A minibinder against an AcrR-family transcriptional regulator

The binder covered a largely helical patch and its neighboring loops on an AcrR-family DNA-binding regulator from Actinomycetes, a surface that mixed charged side chains with aromatic and other nonpolar ones. The binder had 65 residues and met the target through two helices.

Target sequence: MPHDTRTVLLASATALLDGGGVEAVTLREVGRLSGVSHMAPYKHFQDKESLLAVIATREMERLADMVGHAAGTPHDPGGTLRSVLHAYVSWALEHPVRFRLIYGGPWTCPRPELERAAERTAGVMADVVRLCQSSGEMPDRDPERCTCLLLAAVHGAVQLELAGHLTSGTDPDAVVDDLLDLLRSTR

Starting binder: MSRESRRERRLRRNEQAAEIQRLFDAEFVARVAELEEAGLATDETIDRAADILDAGEAARLRLVP

The two are predicted to dock like this:
Amino acid sequence: MPHDTRTVLLASATALLDGGGVEAVTLREVGRLSGVSHMAPYKHFQDKESLLAVIATREMERLADMVGHAAGTPHDPGGTLRSVLHAYVSWALEHPVRFRLIYGGPWTCPRPELERAAERTAGVMADVVRLCQSSGEMPDRDPERCTCLLLAAVHGAVQLELAGHLTSGTDPDAVVDDLLDLLRSTR
Amino acid sequence: MSRESRRERRLRRNEQAAEIQRLFDAEFVARVAELEEAGLATDETIDRAADILDAGEAARLRLVP
């Protein structure tokens, strides 16, 4: 069955998250919203933080998959990198609360599964950066540091957009495009 | 101001919020177990118990800055 109890509970929790942020997500409210049973969330999740960590991990894995699909077959590494970063921006703007959860959640302890999912996403991006470097479209520097720079730019542009602080005529895709143009242009 | 750094203060607030939530969850589970032992557990009585606990939690949160 494609909709087992855990999947239904996670879908309900994600809807609560999107609608009301971290504070709206409680095990009691997930049970109520899911229509399964009041006690089902307590059987499947140790606490609210554990539930949120599963959501964050799943969303980061989906981002890794989306980035991987956008990377596709690397015929045009520069165009591919642009597409990957635009996909990231689009996801973050479409799911701003999920984006904030991944990078600023209410974690009290390390979340190894989330960390591994984030490393996978960064790894896919670094692979595309390496291809860009081989084609002369990115500086010959540490590809992990180049990836960090690009991620920092995505995060900054998205946060500025969500706060309404980007100037008129600018959006996060334009910020990304300008950065890539600057990095590619030694002239 | 605080003797703690900004980062440490944020982590401690996270821990406090998490502990409050765990305590309310444990109380709810205990309340449902009491209803079950008494033969009074229904969707309605469980919902009412949840509503009472939610209202108490909300009232306390409004009083804490």

All structures were computed rather than measured, so every effect on binding is a prediction. Each design was made from, and compared with, the best one so far, called the baseline. Residues belong to the binder unless assigned to the target.

The first design combined D25E, D54L and E57R. In helix 1, D25 had hydrogen-bonded to target Y42; in helix 2, D54 had formed salt bridges with target R28 and R32, and E57 with target R28. Carrying these edits, the modeled complex appeared less stable than the baseline. No reliable pose emerged. Removing two acids and adding a positive charge beside the target's arginines may have hurt, though no edit was isolated.

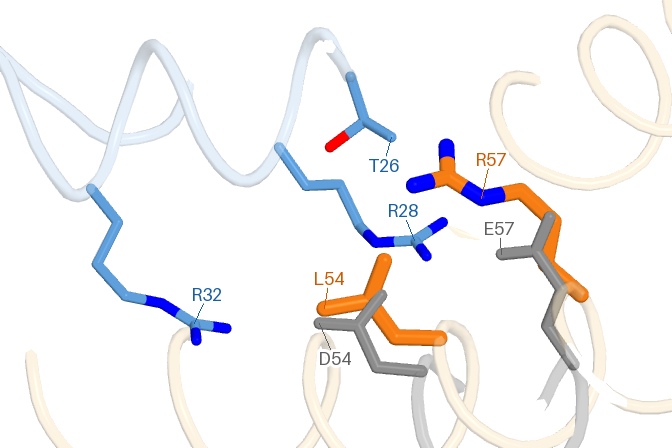
E57R and D54L laid onto the earlier pose near target T26, R28 and R32, with old side chains gray, new ones orange and target residues blue. Only one of the repeated predictions is pictured each time, with dashes for its possible hydrogen bonds; a bond that most other predictions lack is treated as absent in the text.

D25S shortened the residue that lay against target Y42 and hydrogen-bonded to it. The variant was predicted to bind worse. It could not be placed with confidence; serine may have lacked the reach and charge to stand in for aspartate.

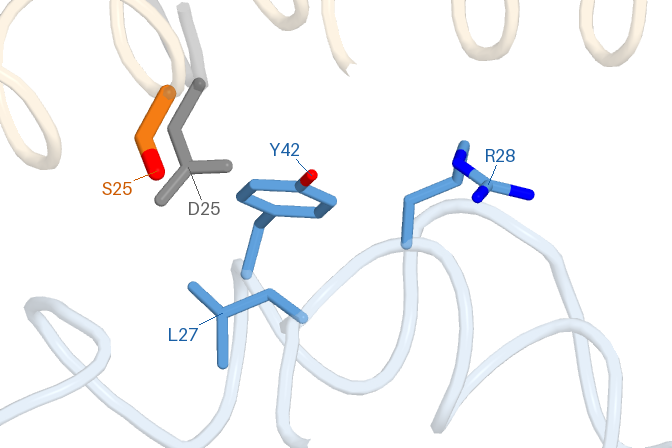
D25S with target L27, R28 and Y42.

E19R reversed a charge in helix 1, at a position with no steady target contact. The computed outcome was a large improvement, and this design became the baseline. R19 made no lasting contact either, so the contacts did not explain the gain.

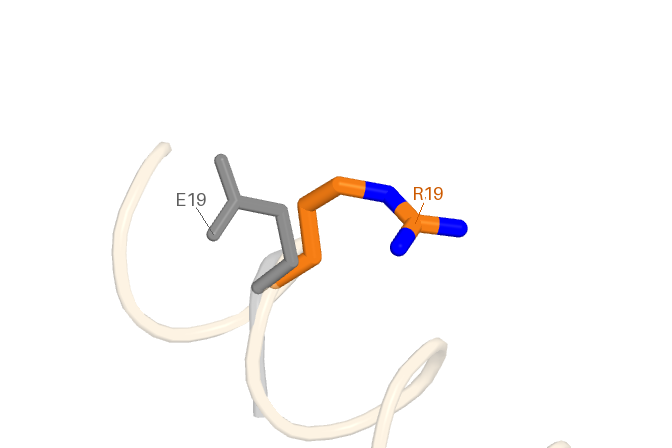
E19R, with no target residue close enough to draw.

A55E added an acid in helix 2, where the alanine had no stable contact with the target. It left the predicted hold about as it was and was not kept. E55 also stayed clear of the target, consistent with the lack of effect.

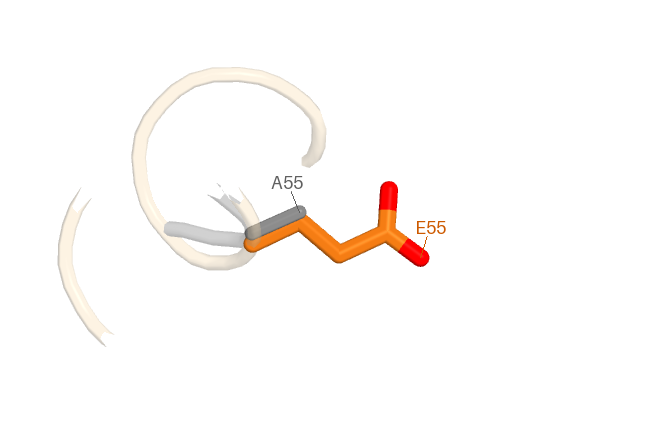
A55E, with no target residue within drawing range.

Q21E and D25E changed helix 1 residues that rested on target K48 and Y42, respectively. The pair gave a loss in predicted affinity. E21 still touched target K48, while E25 hydrogen-bonded to target Y42 and the L27 backbone and formed a salt bridge with target R28. A50, however, lost its contact with that arginine. The longer acid may have shifted the fit, but the added contacts did not account for the loss.

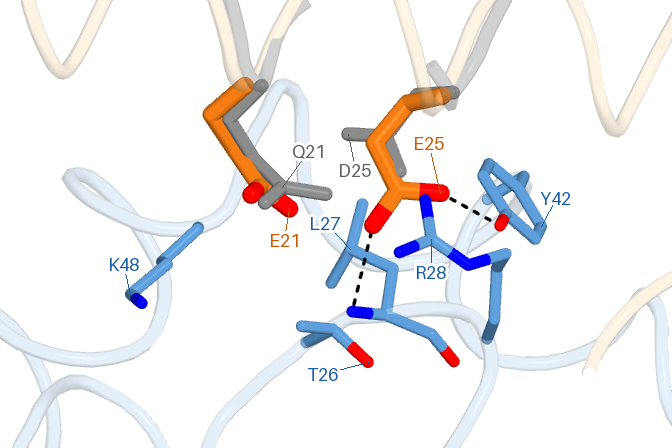
D25E and Q21E with target T26, L27, R28, Y42 and K48.

F28Y added a hydroxyl to the helix 1 ring that sat against target R28, M39 and Y42. The modeled complex appeared about as stable as the baseline, which stayed in place. Tyrosine touched the same residues, suggesting that the ring mattered and the hydroxyl added little.

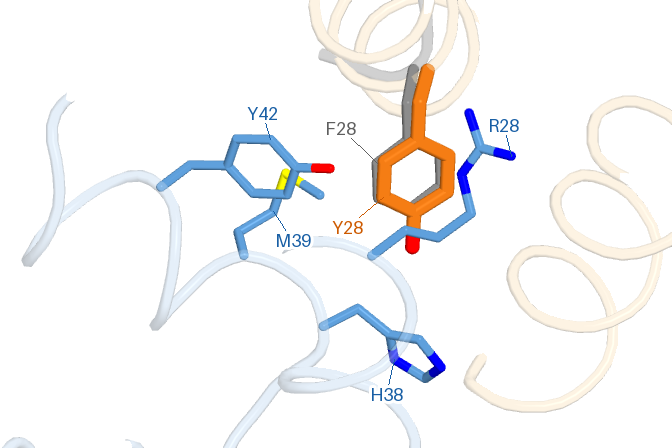
F28Y with target R28, H38, M39 and Y42.

N14H and F28D replaced that ring along with N14, a helix 1 residue that lay on target P106 and hydrogen-bonded to the target W107 backbone. This variant was predicted to bind far worse. Its pose was uncertain. A small acid was probably a poor substitute for the ring, although N14H may have contributed.

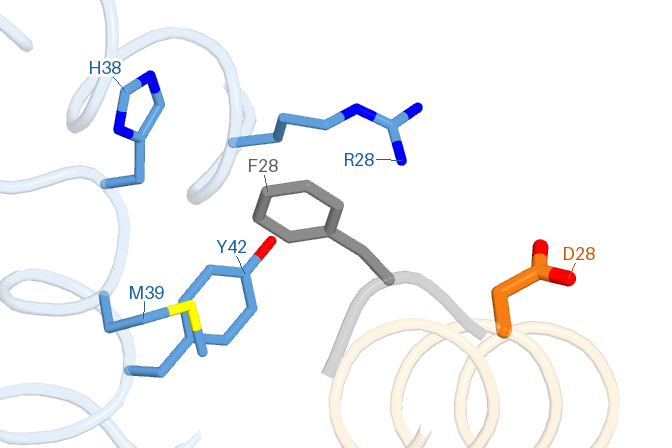
F28D laid onto the earlier pose near target R28, H38, M39 and Y42.

N14D and E57W altered the same loop-binding asparagine and the glutamate paired with target R28. The computed outcome was a large loss. Again no dependable pose was found. Aspartate lacks asparagine's hydrogen-bond donor and tryptophan cannot form a salt bridge, so either edit could have been responsible.

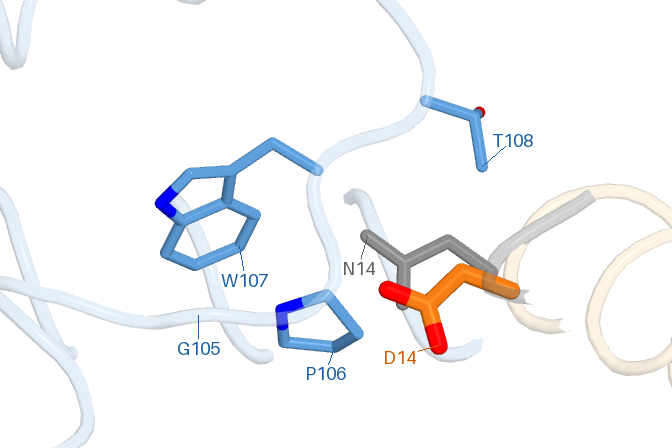
N14D with target G105, P106, W107 and T108.

E15I, R48E and A49V came together. E15, in helix 1, had touched target T108, while R48 and A49, in helix 2, had no steady partners on the target. The edits left the predicted hold tighter, and all three entered the baseline. I15 still lay on target T108, and the other two stayed out of contact. Isoleucine may have suited the threonine's methyl group better, but its share of the gain was unknown.

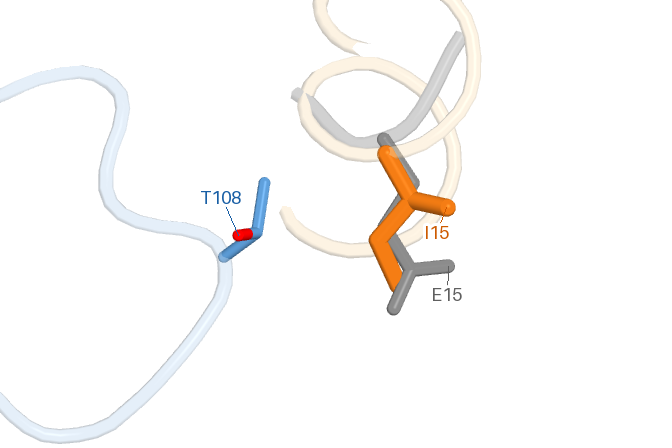
E15I with target T108.

Q16R in helix 1 and L40E in the connecting loop changed residues that had no regular contact with the target. Predicted affinity fell sharply. Neither new side chain engaged the target, yet the F24 backbone lost its hydrogen bond to target R28, and D43 and D47 lost contacts with target H38. An indirect change in how the helices sat was one possible cause.

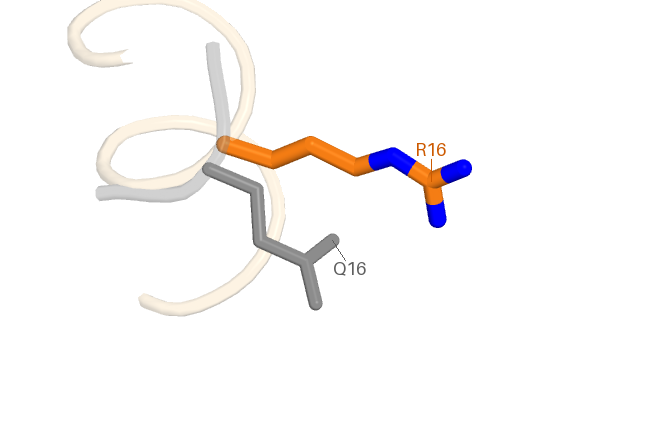
Q16R, with no target residue near enough to show.

F24I, D25I and F28A recast the middle of helix 1. The F24 backbone and D25 side chain had bonded to target R28, D25 also to target Y42, and F28 had covered both along with target M39. With these edits, the modeled complex appeared far less stable. It had no trustworthy pose, plausibly because the acid and both rings were removed at once.

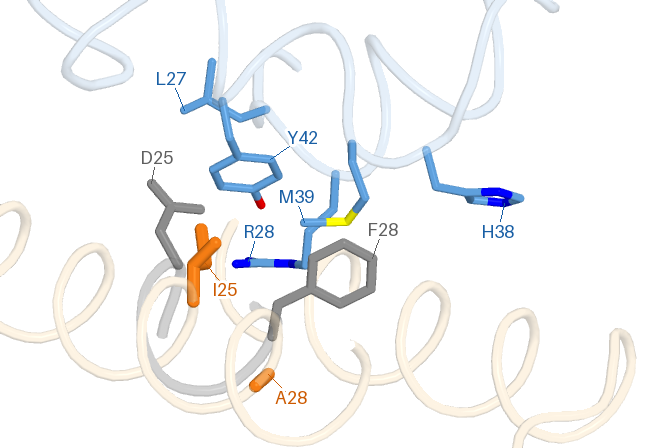
D25I and F28A laid onto the earlier pose near target L27, R28, H38, M39 and Y42.

A50F enlarged a small helix 2 residue that sat against target R28. The variant was expected to bind far worse. The ring reached target R28, R32 and H38, but F24 and L53 lost their contacts with target R28, as did D43 with target H38. The added bulk probably pushed neighboring residues off the surface.

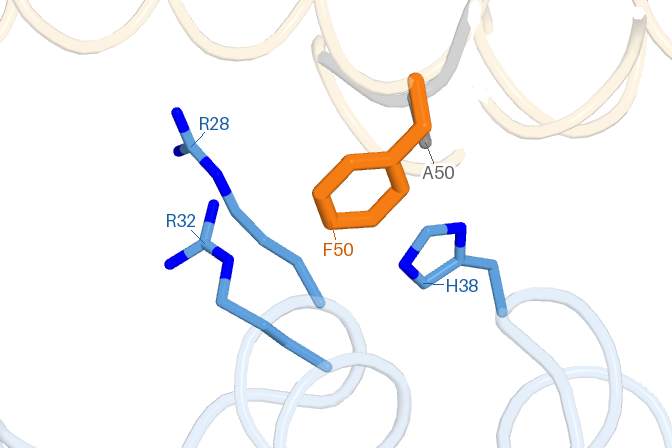
A50F with target R28, R32 and H38, the old binder laid onto the new pose.

Q16E and A55E put an acid on each helix, at positions without steady target contacts. The computed outcome was an improvement, and both were carried forward. Neither glutamate engaged the target, though D47 gained a hydrogen bond to target R32 involving the backbone. A55E alone had been neutral on an earlier baseline, which pointed tentatively to Q16E or the combination; the mechanism was unclear.

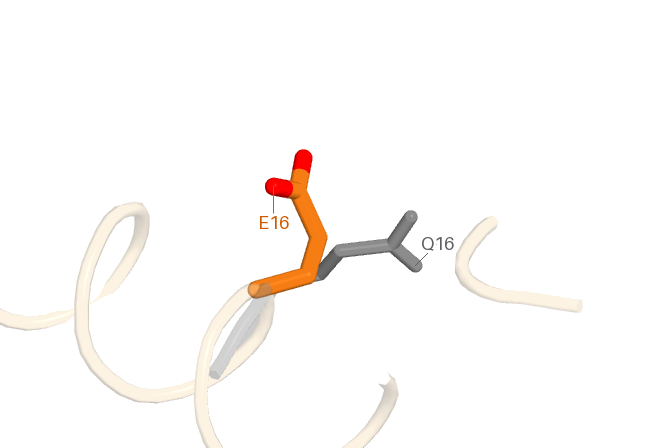
Q16E, with no target residue close enough to appear.

R10Y, L11I and D25A all fell in helix 1. R10 had hydrogen-bonded to the target G104 backbone, L11 had touched target T108, and D25 had engaged target L27, R28 and Y42. The edits left the predicted hold far looser. Y10 bonded to the backbone of target G104 and G105, but I11 lost its contact, A25 only grazed the surface, and N14 lost its bond to target W107. Losing the aspartate was a likely contributor, given the earlier result with D25S.

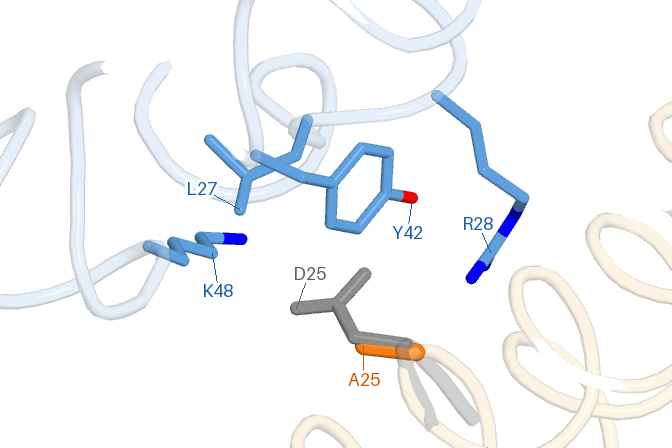
D25A with target L27, R28, Y42 and K48.

Q21E, A38S and I46P were tried together. Q21 had touched target K48, A38 in helix 1 had no steady partner, and I46 in helix 2 had rested on target H38. The result was a large drop in predicted affinity. E21 gained a salt bridge to target R28, but S38 and P46 made no lasting contacts, and F28 slipped off target M39. Proline may have distorted helix 2, though Q21E had also been part of an earlier loss.

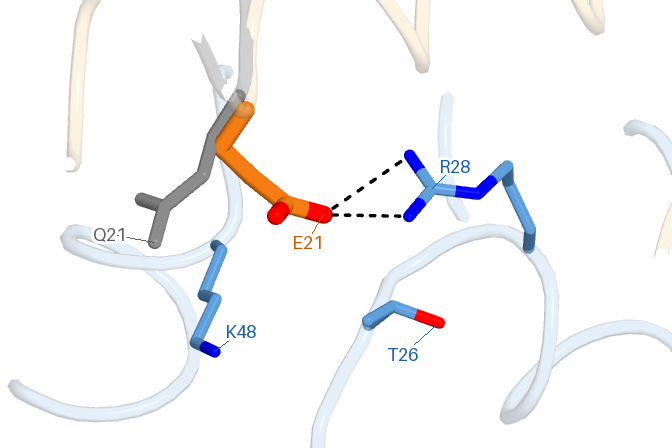
Q21E with target T26, R28 and K48.

F28V shrank the ring spanning target R28, M39 and Y42. Carrying it, the modeled complex appeared far less stable. Valine reached only target Y42, D25 lost its salt bridge and hydrogen bond, and V29 came away from target M39. Together with the tolerated tyrosine, this suggested that an aromatic ring filled the site and supported its neighbors' contacts.

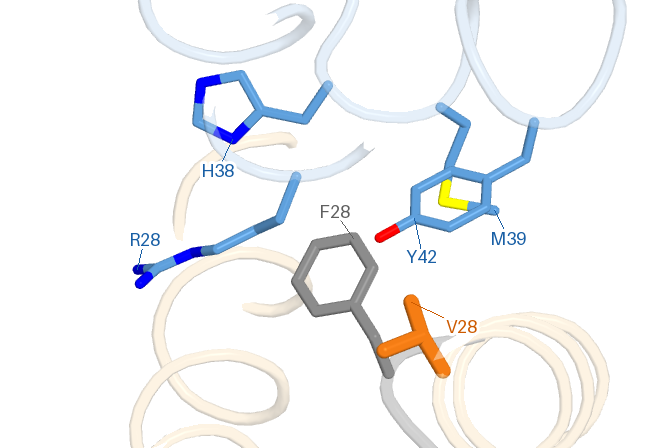
F28V with target R28, H38, M39 and Y42.

L11W, A18V and D43N spanned both helices. L11 had rested on target T108, A18 had brushed target E49 and T108, and D43 had touched target H38. The variant was predicted to bind far worse. W11 spread over target W107 through P110, V18 only skimmed target T108, and N43 stayed on target H38. These contacts offered no clear reason for the loss.

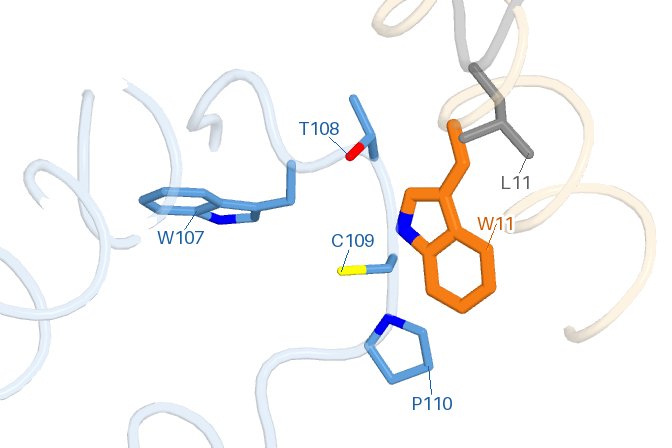
L11W with target W107, T108, C109 and P110.

The best design overall carried E15I, Q16E, E19R, R48E, A49V and A55E. It had a confidently modeled interface and was predicted to bind far better than the start.

Final binder: MSRESRRERRLRRNIEAARIQRLFDAEFVARVAELEEAGLATDETIDEVADILDEGEAARLRLVP

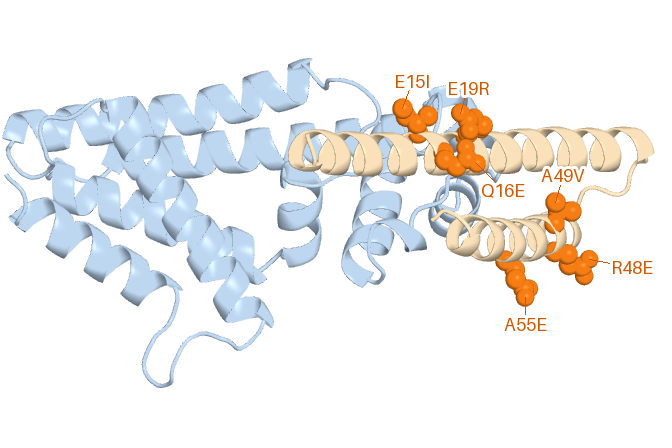
The final complex, with the target pale blue, the binder pale orange and side chains that differ from the start as orange spheres.

The predictions favored an aromatic ring at binder position 28 against target R28, M39 and Y42, aspartate at 25 to bond with target R28 and Y42, and a small residue at 50. These had the clearest support, from single edits. The best model also placed acids at 47, 51, 54 and 57 against target R28 and R32, V29 and V32 on target M39, and I46 on target H38. Along the target's G104 to T108 loop, R10 and N14 supplied hydrogen bonds to the backbone, and L11 and I15 supplied nonpolar packing. Away from the contacts, arginine was favored at 19, for reasons the contacts did not reveal.

The predictions argued against shrinking position 28, replacing D25 or adding bulk at 50 and, less directly, against removing the helix 2 acids or putting proline at 46. Extra contacts alone did not make a design better, and the edits that were kept largely preserved the existing interface.